Target, an acyl carrier protein from Rhodoferax sp.: MSTDRETLATAVMTLLRAIAPELEPDTLDFARPLRSQVDLDSMDWLNFLVSVSERFGVAIPEADYARLVTFNDVLDYLLPSAVGNSG

Starting antibody Fv: VH: EVQLVESGGGLIQPGGSLRLSCAASGLTISKNIMHWVRQAPGKGLEWVSVLKLGGKTYYADSVKGRFTISRNNSKNTLYLQMNSLRAEDTAIYYCARHLLLAFISWGQGTLVTVSS VL: DIQMTQSPSSVSASVGDRVTITCRASQGISNDLAWYQQKPGKAPQLLIYAASSLQSGVPPRFSGSGSGTDFTLTITSLQPEDFASYYCQQVGMNYPWTFGGGTKVEIK

A model of the two together, with the target as the first chain:
């Protein structure tokens, strides 16, 4: 994970923990569905995505919510060039 | 290319009103968090106001109750309505685009001079 | 409100010099700090975001470091185009998003 991605991940984790304060950050698998790892109902999920959008100034239309499943999906949405590269 | 162009500055007497405009191209105002930042002549930068994506607004204490940030989506333009102007409001006013916790795009600024 | 104490207020330097500018936040702000360069008569331009991440197109002679309350901008080999004013800004969870007082880098 790049430095920019790590910094962004920390900031996004802060927003997630505001919704789910029981979450242990080190236990979260960034590649697995968030709602399988954290007990979030549909309203909690919506509130999380709204908080991400308002913190970082990135519009997230409701049409995109279904595609944001993992923690990595959220990071990739925020980073315009965040396609993983081997190199 | 993102461009932000401020206008509406000028010379005004204390107690007067002005409305600043920030016309945007290369971005959609309603899909971005937009700010106003000012700089008094020979001084540093001072944050003034923000318009959030959901429409919430926040203001510096020095301007709260006198200034109003707003936008017109069909004109793709951000505004700052400034009422009850004081000499201390004399500054260059910039609009700025907030992305990923930084002001990534700035306009050129418009000068407001409040003087008797 | 979070106060940002930036120092020095000015520095006289020569081309090729190393310049160091510091900002101290009145409370912890994690990495929520940006640095801007402003040339005379121009708008500020983003140099560094998230305390240490270089904005696209910024020369690698600029670097940012620090976290929490103490932050540093370093120019490792000053160039003629670097004579400008520099500002830090905290971008924490709450408004206002306050700036440091600025540092003017002048030719010696």
């Amino acid at each position: 994970m790049s430095t920019d991605r790590e910094t962004l991940a920390t900031a996004v984790m802060t927003l997630l923990r505001a919704i789910a304060p029981e979450l242990e950050p080190d236990t979260l698998d960034f590649a697995r569905p968030l709602r399988s790892q954290v007990d979030l109902d549909s309203m909690d999920w919506l509130n999380f995505l709204v908080s991400v959008s308002e913190r970082f100034g990135v519009a997230i239309p409701e049409a995109d919510y279904a595609r944001l499943v993992t923690f990595n999906d959220v990071l990739d949405y925020l980073l315009p060039s965040a396609v993983g590269n081997s190199g | 290319e993102v461009q932000l162009v401020e206008s509406g500055g000028g010379l005004i007497q204390p107690g007067g009103s002005l409305r600043l405009s920030c016309a945007a191209s290369g971005l959609t105002i309603s899909k971005n968090i937009m700010h106003w930042v000012r700089q008094a002549p020979g001084k540093g930068l001072e944050w003034v106001s923000v318009l959030k994506l959901g429409g919430k607004t926040y203001y510096a204490d020095s301007v709260k109750g006198r200034f109003t940030i707003s936008r017109n989506n069909s004109k793709n333009t951000l505004y700052l309505q400034m009422n009850s102007l004081r000499a201390e409001d004399t500054a260059i006013y910039y609009c700025a685009r907030h992305l990923l916790l930084a002001f990534i795009s700035w306009g050129q600024g418009t000068l407001v001079t409040v003087s008797s | 409100d979070i106060q940002m104490t930036q120092s020095p207020s000015s520095v006289s330097a020569s081309v090729g010099d190393r310049v160091t500018i510091t900002c101290r936040a009145s409370q912890g702000i994690s990495n929520d700090l940006a640095w801007y360069q402003q040339k005379p008569g121009k708008a500020p331009q983003l140099l560094i975001y998230a305390a240490s991440s270089l904005q696209s197109g910024v020369p690698p002679r600029f670097s940012g470091s620090g976290s929490g309350t103490d932050f540093t901008l370093t120019i490792t080999s000053l160039q003629p185009e670097d004579f400008a004013s520099y500002y830090c800004q905290q971008v924490g969870m709450n408004y206002p998003w306050t700036f440091g007082g600025g540092t003017k880098v002048e030719i010696k």

The site spans an N-terminal helix, the helix ending at Phe56 with its following loop, and the C-terminal region. Antibody residues carry H: or L: and are numbered sequentially along each chain; unprefixed residues are the target's. Every structure here, and every gain, loss or tie, is computed rather than measured.

## Mutant 1

Problem: What does H:Ile33Lys do in CDR-H1?

Solution: It is predicted to weaken binding sharply. H:Ile33 rests against Glu54 and Gly57, whereas the mutant has no reliable pose. Despite the nearby acid, this spot probably needs hydrophobic packing.

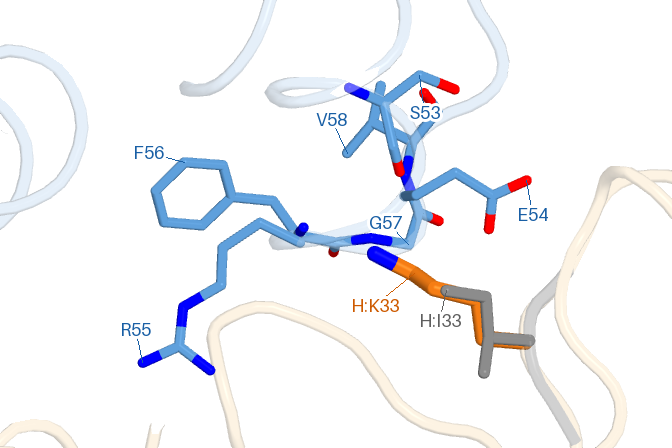
H:Ile33Lys overlaid on the parent pose near Glu54 and Gly57, with the old side chain gray, the new orange and target residues blue. The close-ups each come from a single predicted structure, whose polar contacts are dashed; the description keeps to bonds found in a majority of the models.

## Mutant 2

Problem: How does H:Lys31Ile/L:Ser53Lys/L:Met93Asp fare?

Solution: It is a far poorer predicted binder, with uncertain placement. In the parent, H:Lys31 grazes Gly57 and Ala59, L:Ser53 hydrogen-bonds to Asp4, and L:Met93 lies against Arg55. Offering Asp4 and Arg55 opposite charges does not suffice in this combination.

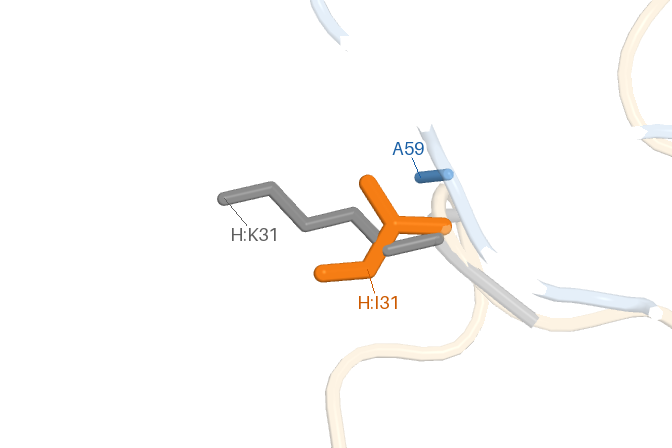
H:Lys31Ile overlaid on the parent pose near Ala59.

## Mutant 3

Problem: What about three aromatics, H:Lys31Phe/H:Leu100Tyr/L:Met93Tyr?

Solution: Predicted binding weakens greatly, and no dependable pose emerges. H:Leu100 in CDR-H3 normally meets Phe56 through both packing and a backbone hydrogen bond. A ring might disturb that fit, but any of the three could be responsible.

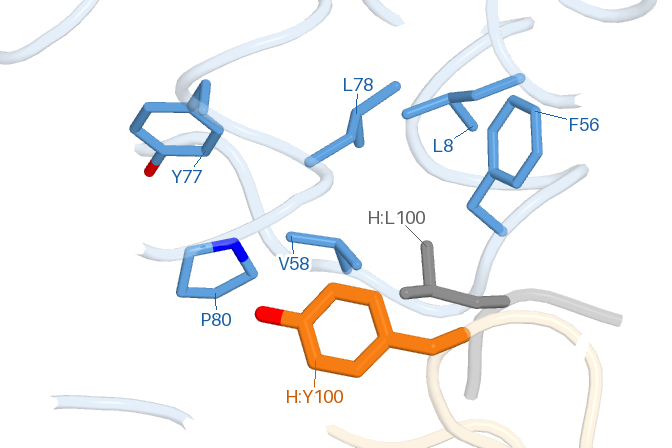
H:Leu100Tyr with Leu8, Phe56 and Leu78.

## Mutant 4

Problem: What follows from H:Lys31Ser/H:Leu101Lys/L:Ser53Gly?

Solution: The mutant is a much poorer predicted binder and cannot be placed reliably. H:Leu101 packs against Arg55 and Phe56, where lysine could meet repulsion. Glycine also removes the hydroxyl that bonds to Asp4, so the cause stays open.

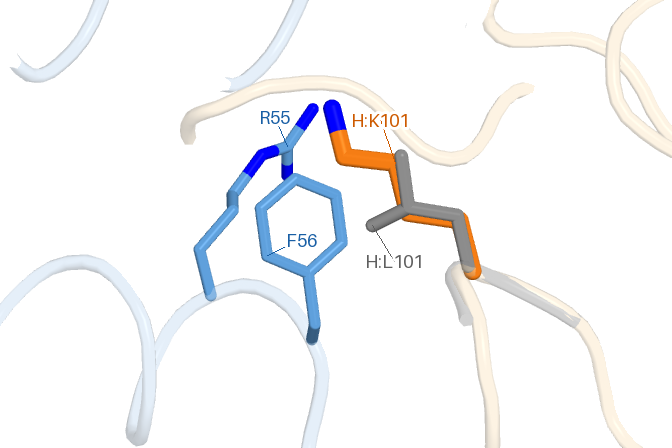
H:Leu101Lys overlaid on the parent pose beside Arg55 and Phe56.

## Mutant 5

Problem: How does H:Leu101Ile/L:Ser53Lys/L:Gly92Trp compare?

Solution: It is predicted to weaken binding severely, leaving the pose unresolved. The parent's L:Gly92, in CDR-L3, hydrogen-bonds through its backbone to Arg55. Tryptophan may crowd it, though the changes facing Phe56 and Asp4 could also contribute.

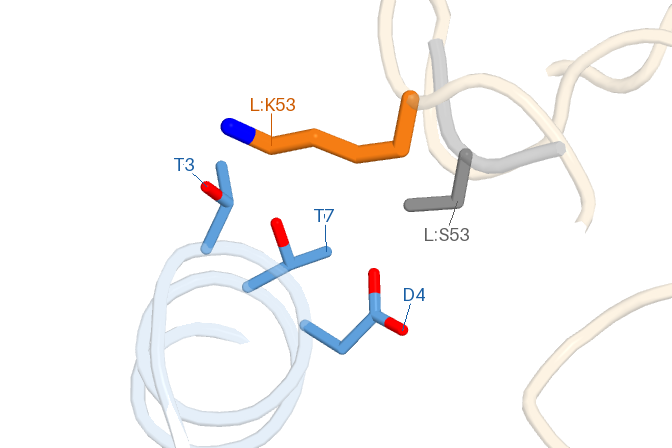
L:Ser53Lys with Thr3, Asp4 and Thr7.

## Mutant 6

Problem: What does L:Ser53Tyr do alone in CDR-L2?

Solution: It makes a far poorer predicted binder. Serine's hydrogen bond to Asp4 gives way to an uncertain pose. Tyrosine keeps a hydroxyl, but its ring may be too large beside this helix.

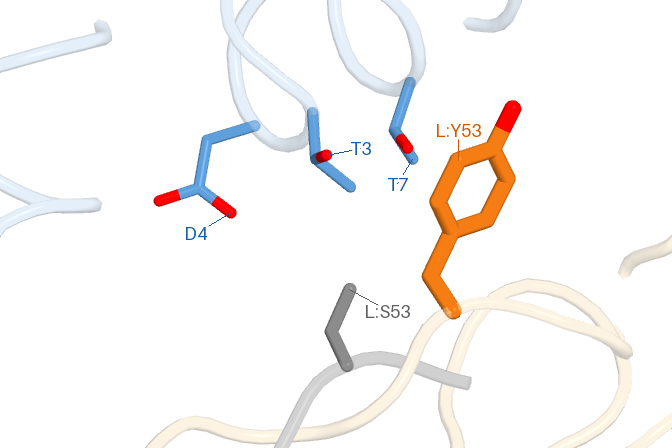
L:Ser53Tyr with Thr3, Asp4 and Thr7.

## Mutant 7

Problem: What happens with H:Leu53Ala in CDR-H2?

Solution: Predicted binding weakens drastically. Leucine covers the target's Ser53 and Glu54 and makes a backbone hydrogen bond to Glu54; with alanine, no convincing pose remains. Since alanine retains the backbone groups, lost hydrophobic bulk is the likely cause.

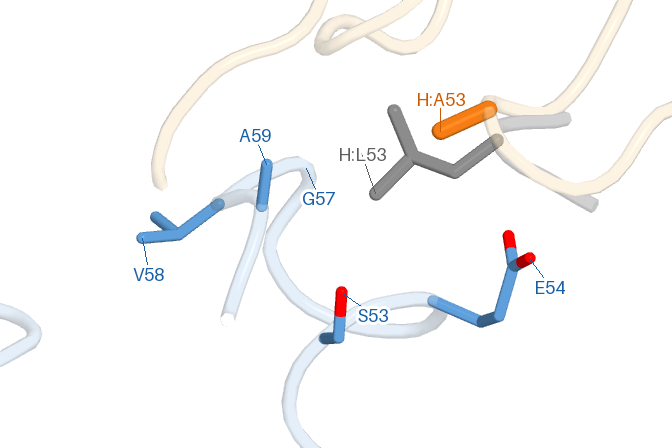
H:Leu53Ala overlaid on the parent pose near Ser53 and Glu54.

## Mutant 8

Problem: Where does H:Lys52Thr/H:Leu53Phe/H:Leu101Val land?

Solution: Predicted binding is about unchanged, and the parent sequence stays. H:Phe53 extends leucine's packing to Gly57, Val58 and Ala59, without the backbone bond. H:Thr52 only brushes Glu54, losing lysine's packing and its hydrogen bond to that residue's backbone. H:Val101 keeps Arg55 and Phe56. Gains and losses may cancel.

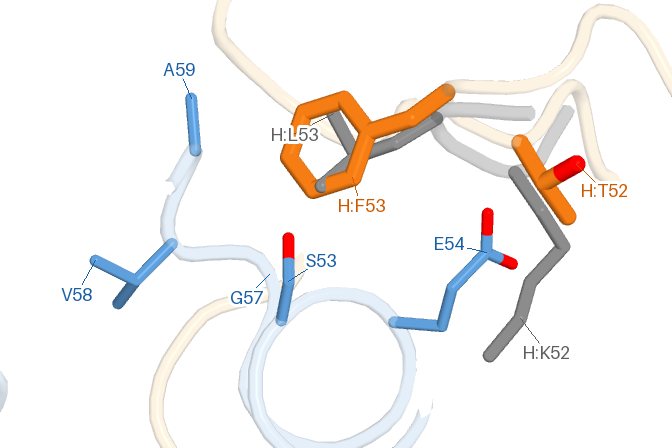
H:Lys52Thr/H:Leu53Phe with Ser53, Glu54 and Gly57 through Ala59.

## Mutant 9

Problem: What is the effect of H:Leu100Phe?

Solution: It is a poorer predicted binder. Leucine's packing and backbone bond with Phe56 are replaced by an unreliable pose. Both side chains are hydrophobic, so shape probably matters here.

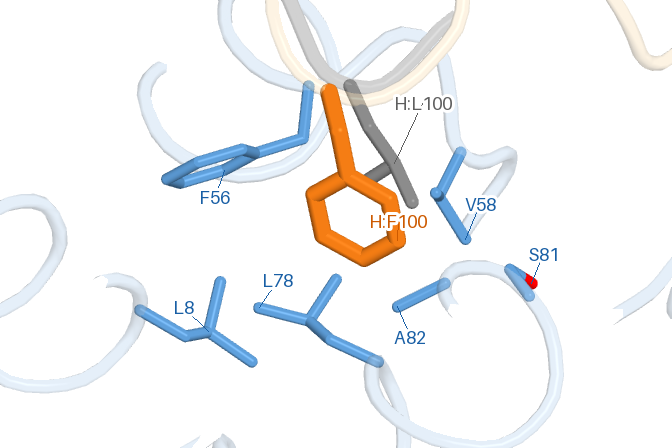
H:Leu100Phe with Leu8, Phe56, Val58 and Leu78.

## Mutant 10

Problem: How does H:Leu53Phe/H:Gly54Met/L:Ser53Val perform?

Solution: It is predicted to strengthen binding and becomes the parent sequence. H:Phe53 again spreads across Ser53, Glu54 and Gly57 through Ala59. H:Met54 merely skims Glu54, and L:Val53 packs against Asp4. The backbone bonds from H:53 and H:54 to Glu54 disappear, as do the hydrogen bonds from L:53 and L:Tyr49 to Asp4. Broader packing seems to outweigh them, although no single mutation can take the credit.

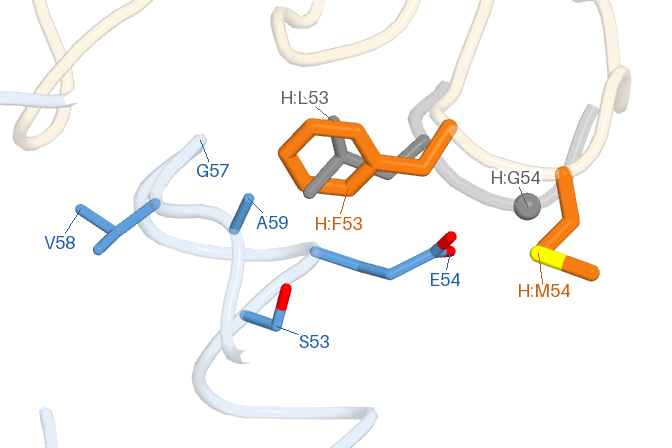
H:Leu53Phe/H:Gly54Met with Ser53, Glu54 and Gly57 through Ala59.

## Mutant 11

Problem: What does the framework mutation L:Tyr49Trp do?

Solution: It gives a better predicted binder and is carried forward. Tyrosine by now hardly reaches Asp4, while tryptophan lies against Thr7 and Leu8. L:Ala50 loses its Thr7 contact, but the larger ring plausibly covers this helix better.

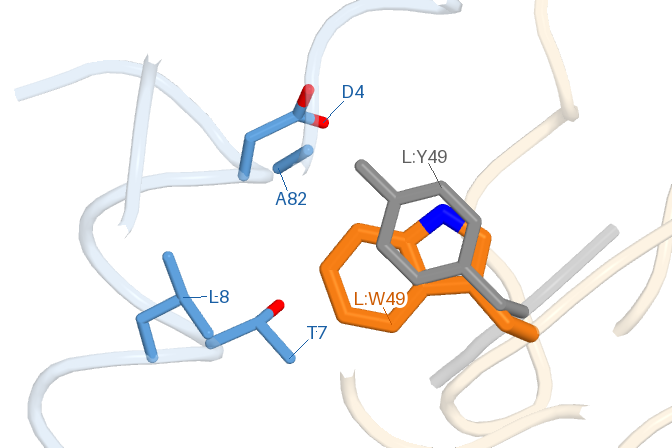
L:Tyr49Trp with Asp4, Thr7, Leu8 and Ala82.

## Mutant 12

Problem: What comes of H:Arg97His/L:Asp32Tyr/L:Gln55Ser?

Solution: The combination is predicted to weaken binding greatly. In CDR-L1, L:Asp32's salt bridge to Arg55 becomes tyrosine's glancing contact with Ala11, Thr14 and Arg55. H:Arg97's hydrogen bond to the Gly87 backbone, L:Gln55's faint touch on Gly84 and L:Met93's packing on Leu15 also vanish. Losing the charge pair is a likely contributor, though not an isolated one.

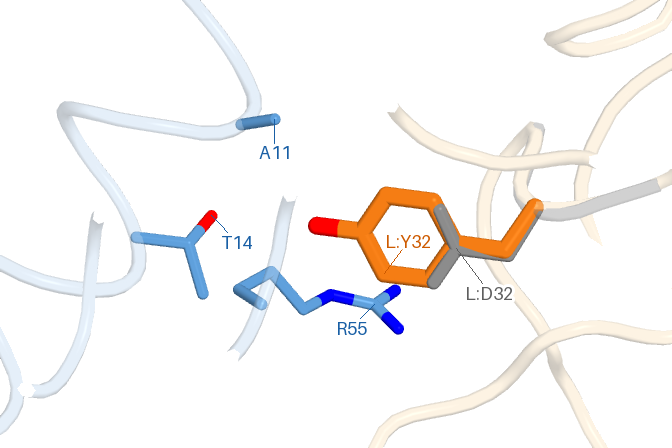
L:Asp32Tyr with Ala11, Thr14 and Arg55.

## Mutant 13

Problem: How does CDR-H3 take H:Leu99Tyr/H:Leu100Phe/H:Ser105Asn?

Solution: The result is a poorer predicted binder. H:Tyr99 trades Ser81 for Val58. H:Phe100 keeps Leu8 and Phe56, backbone bond included, and trades Ala82 for Leu78 and Leu79. H:105 makes no lasting contact either way, and L:Trp49 loses Leu8. The contacts leave the decline unclear, though it agrees with H:Leu100Phe alone.

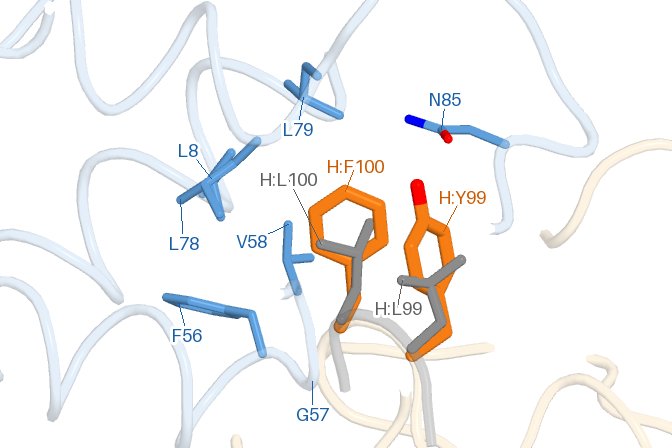
H:Leu99Tyr/H:Leu100Phe with Leu8, Phe56, Val58, Leu78 and Leu79.

## Mutant 14

Problem: What about H:Phe53Tyr/H:Ser105His/L:Trp49Leu?

Solution: Predicted binding weakens steeply. The pose moves, and H:Tyr53 retains only Glu54 and Ala59 from phenylalanine's patch. L:Leu49 loses tryptophan's hold on Thr7 and Leu8, while H:105 still has no stable contact. Thinner packing on both chains probably explains the drop.

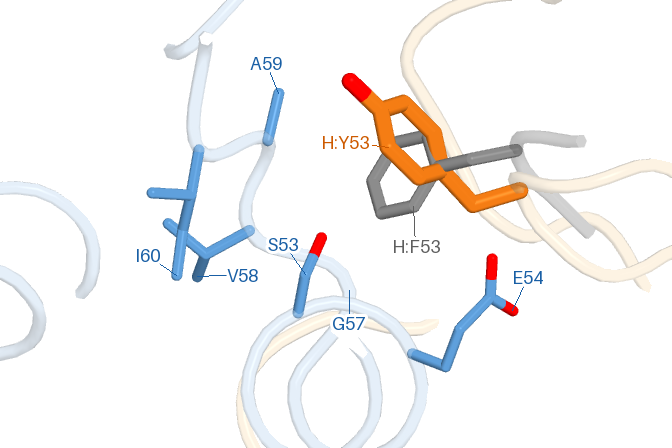
H:Phe53Tyr with Ser53, Glu54 and Gly57 through Ile60.

## Mutant 15

Problem: What does L:Gly92Lys change?

Solution: It is predicted to weaken binding. Glycine's backbone hydrogen bond to Arg55 dwindles to a light touch. Added bulk may distort the loop, as with tryptophan earlier, and the like charge could repel Arg55.

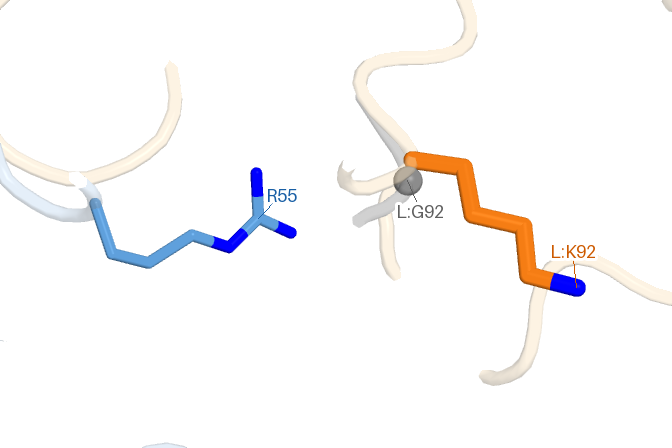
L:Gly92Lys beside Arg55.

## Mutant 16

Problem: How does H:Ile33Leu/H:Lys52Gln/H:Leu99Phe fare?

Solution: It is a better predicted binder, and all three mutations are kept. H:Leu33 preserves packing on Glu54 and Gly57, and H:Gln52 preserves it on Glu54. H:Phe99 adds Val58 and Ala82 to leucine's Ser81 contact. That wider coverage may explain the gain, but it is not tested alone.

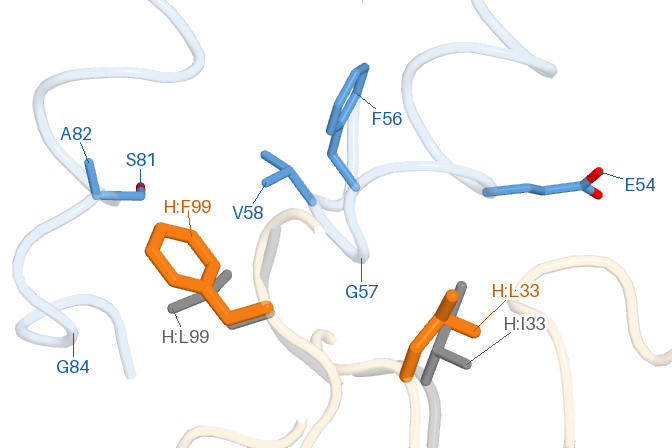
H:Ile33Leu/H:Leu99Phe with Glu54, Gly57, Val58, Ser81 and Ala82.

## What the target wants

Mutant 16 is the best overall, a far better predicted binder than the start, with a confidently modelled interface. It carries H:Ile33Leu/H:Lys52Gln/H:Leu53Phe/H:Gly54Met/H:Leu99Phe and L:Tyr49Trp/L:Ser53Val.

Final sequence: VH: EVQLVESGGGLIQPGGSLRLSCAASGLTISKNLMHWVRQAPGKGLEWVSVLQFMGKTYYADSVKGRFTISRNNSKNTLYLQMNSLRAEDTAIYYCARHFLLAFISWGQGTLVTVSS VL: DIQMTQSPSSVSASVGDRVTITCRASQGISNDLAWYQQKPGKAPQLLIWAASVLQSGVPPRFSGSGSGTDFTLTITSLQPEDFASYYCQQVGMNYPWTFGGGTKVEIK

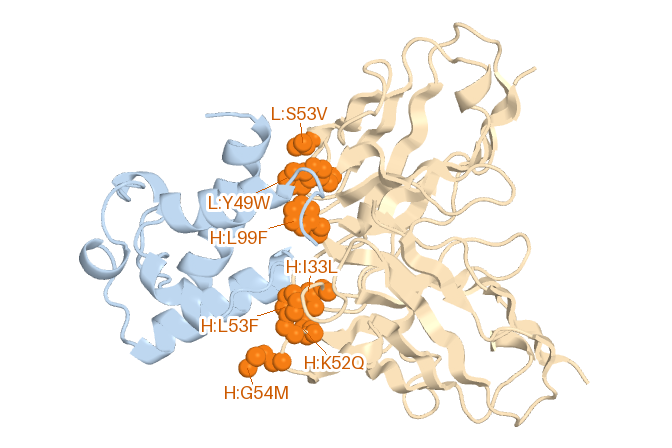
The final complex, with the target pale blue, the binder pale orange and side chains differing from the start as orange spheres.

The predictions favor a polar core around Arg55: a salt bridge from L:Asp32, backbone hydrogen bonds from L:Val91 and L:Gly92, and a bond from H:His98 to the Arg55 backbone. Next to it, they favor aliphatic side chains, with H:Leu100 packing and backbone-bonding to Phe56, H:Leu101 against Arg55 and Phe56, and L:Met93 against Leu15 and Arg55.

Around that core, they favor hydrophobic coverage. The best design places leucine at H:33 over Glu54 and Gly57, phenylalanine at H:53 along Gly57 through Ala59, and phenylalanine at H:99 across Val58, Ser81 and Ala82. On the N-terminal helix, L:Trp49 settles against Asp4 and Thr7, and compact L:Val53 against Thr7.

Single mutations argue against lysine at H:33 or L:92, alanine at H:53, phenylalanine at H:100 and tyrosine at L:53. Combined mutations suggest, less firmly, avoiding the loss of L:Asp32 or L:Trp49.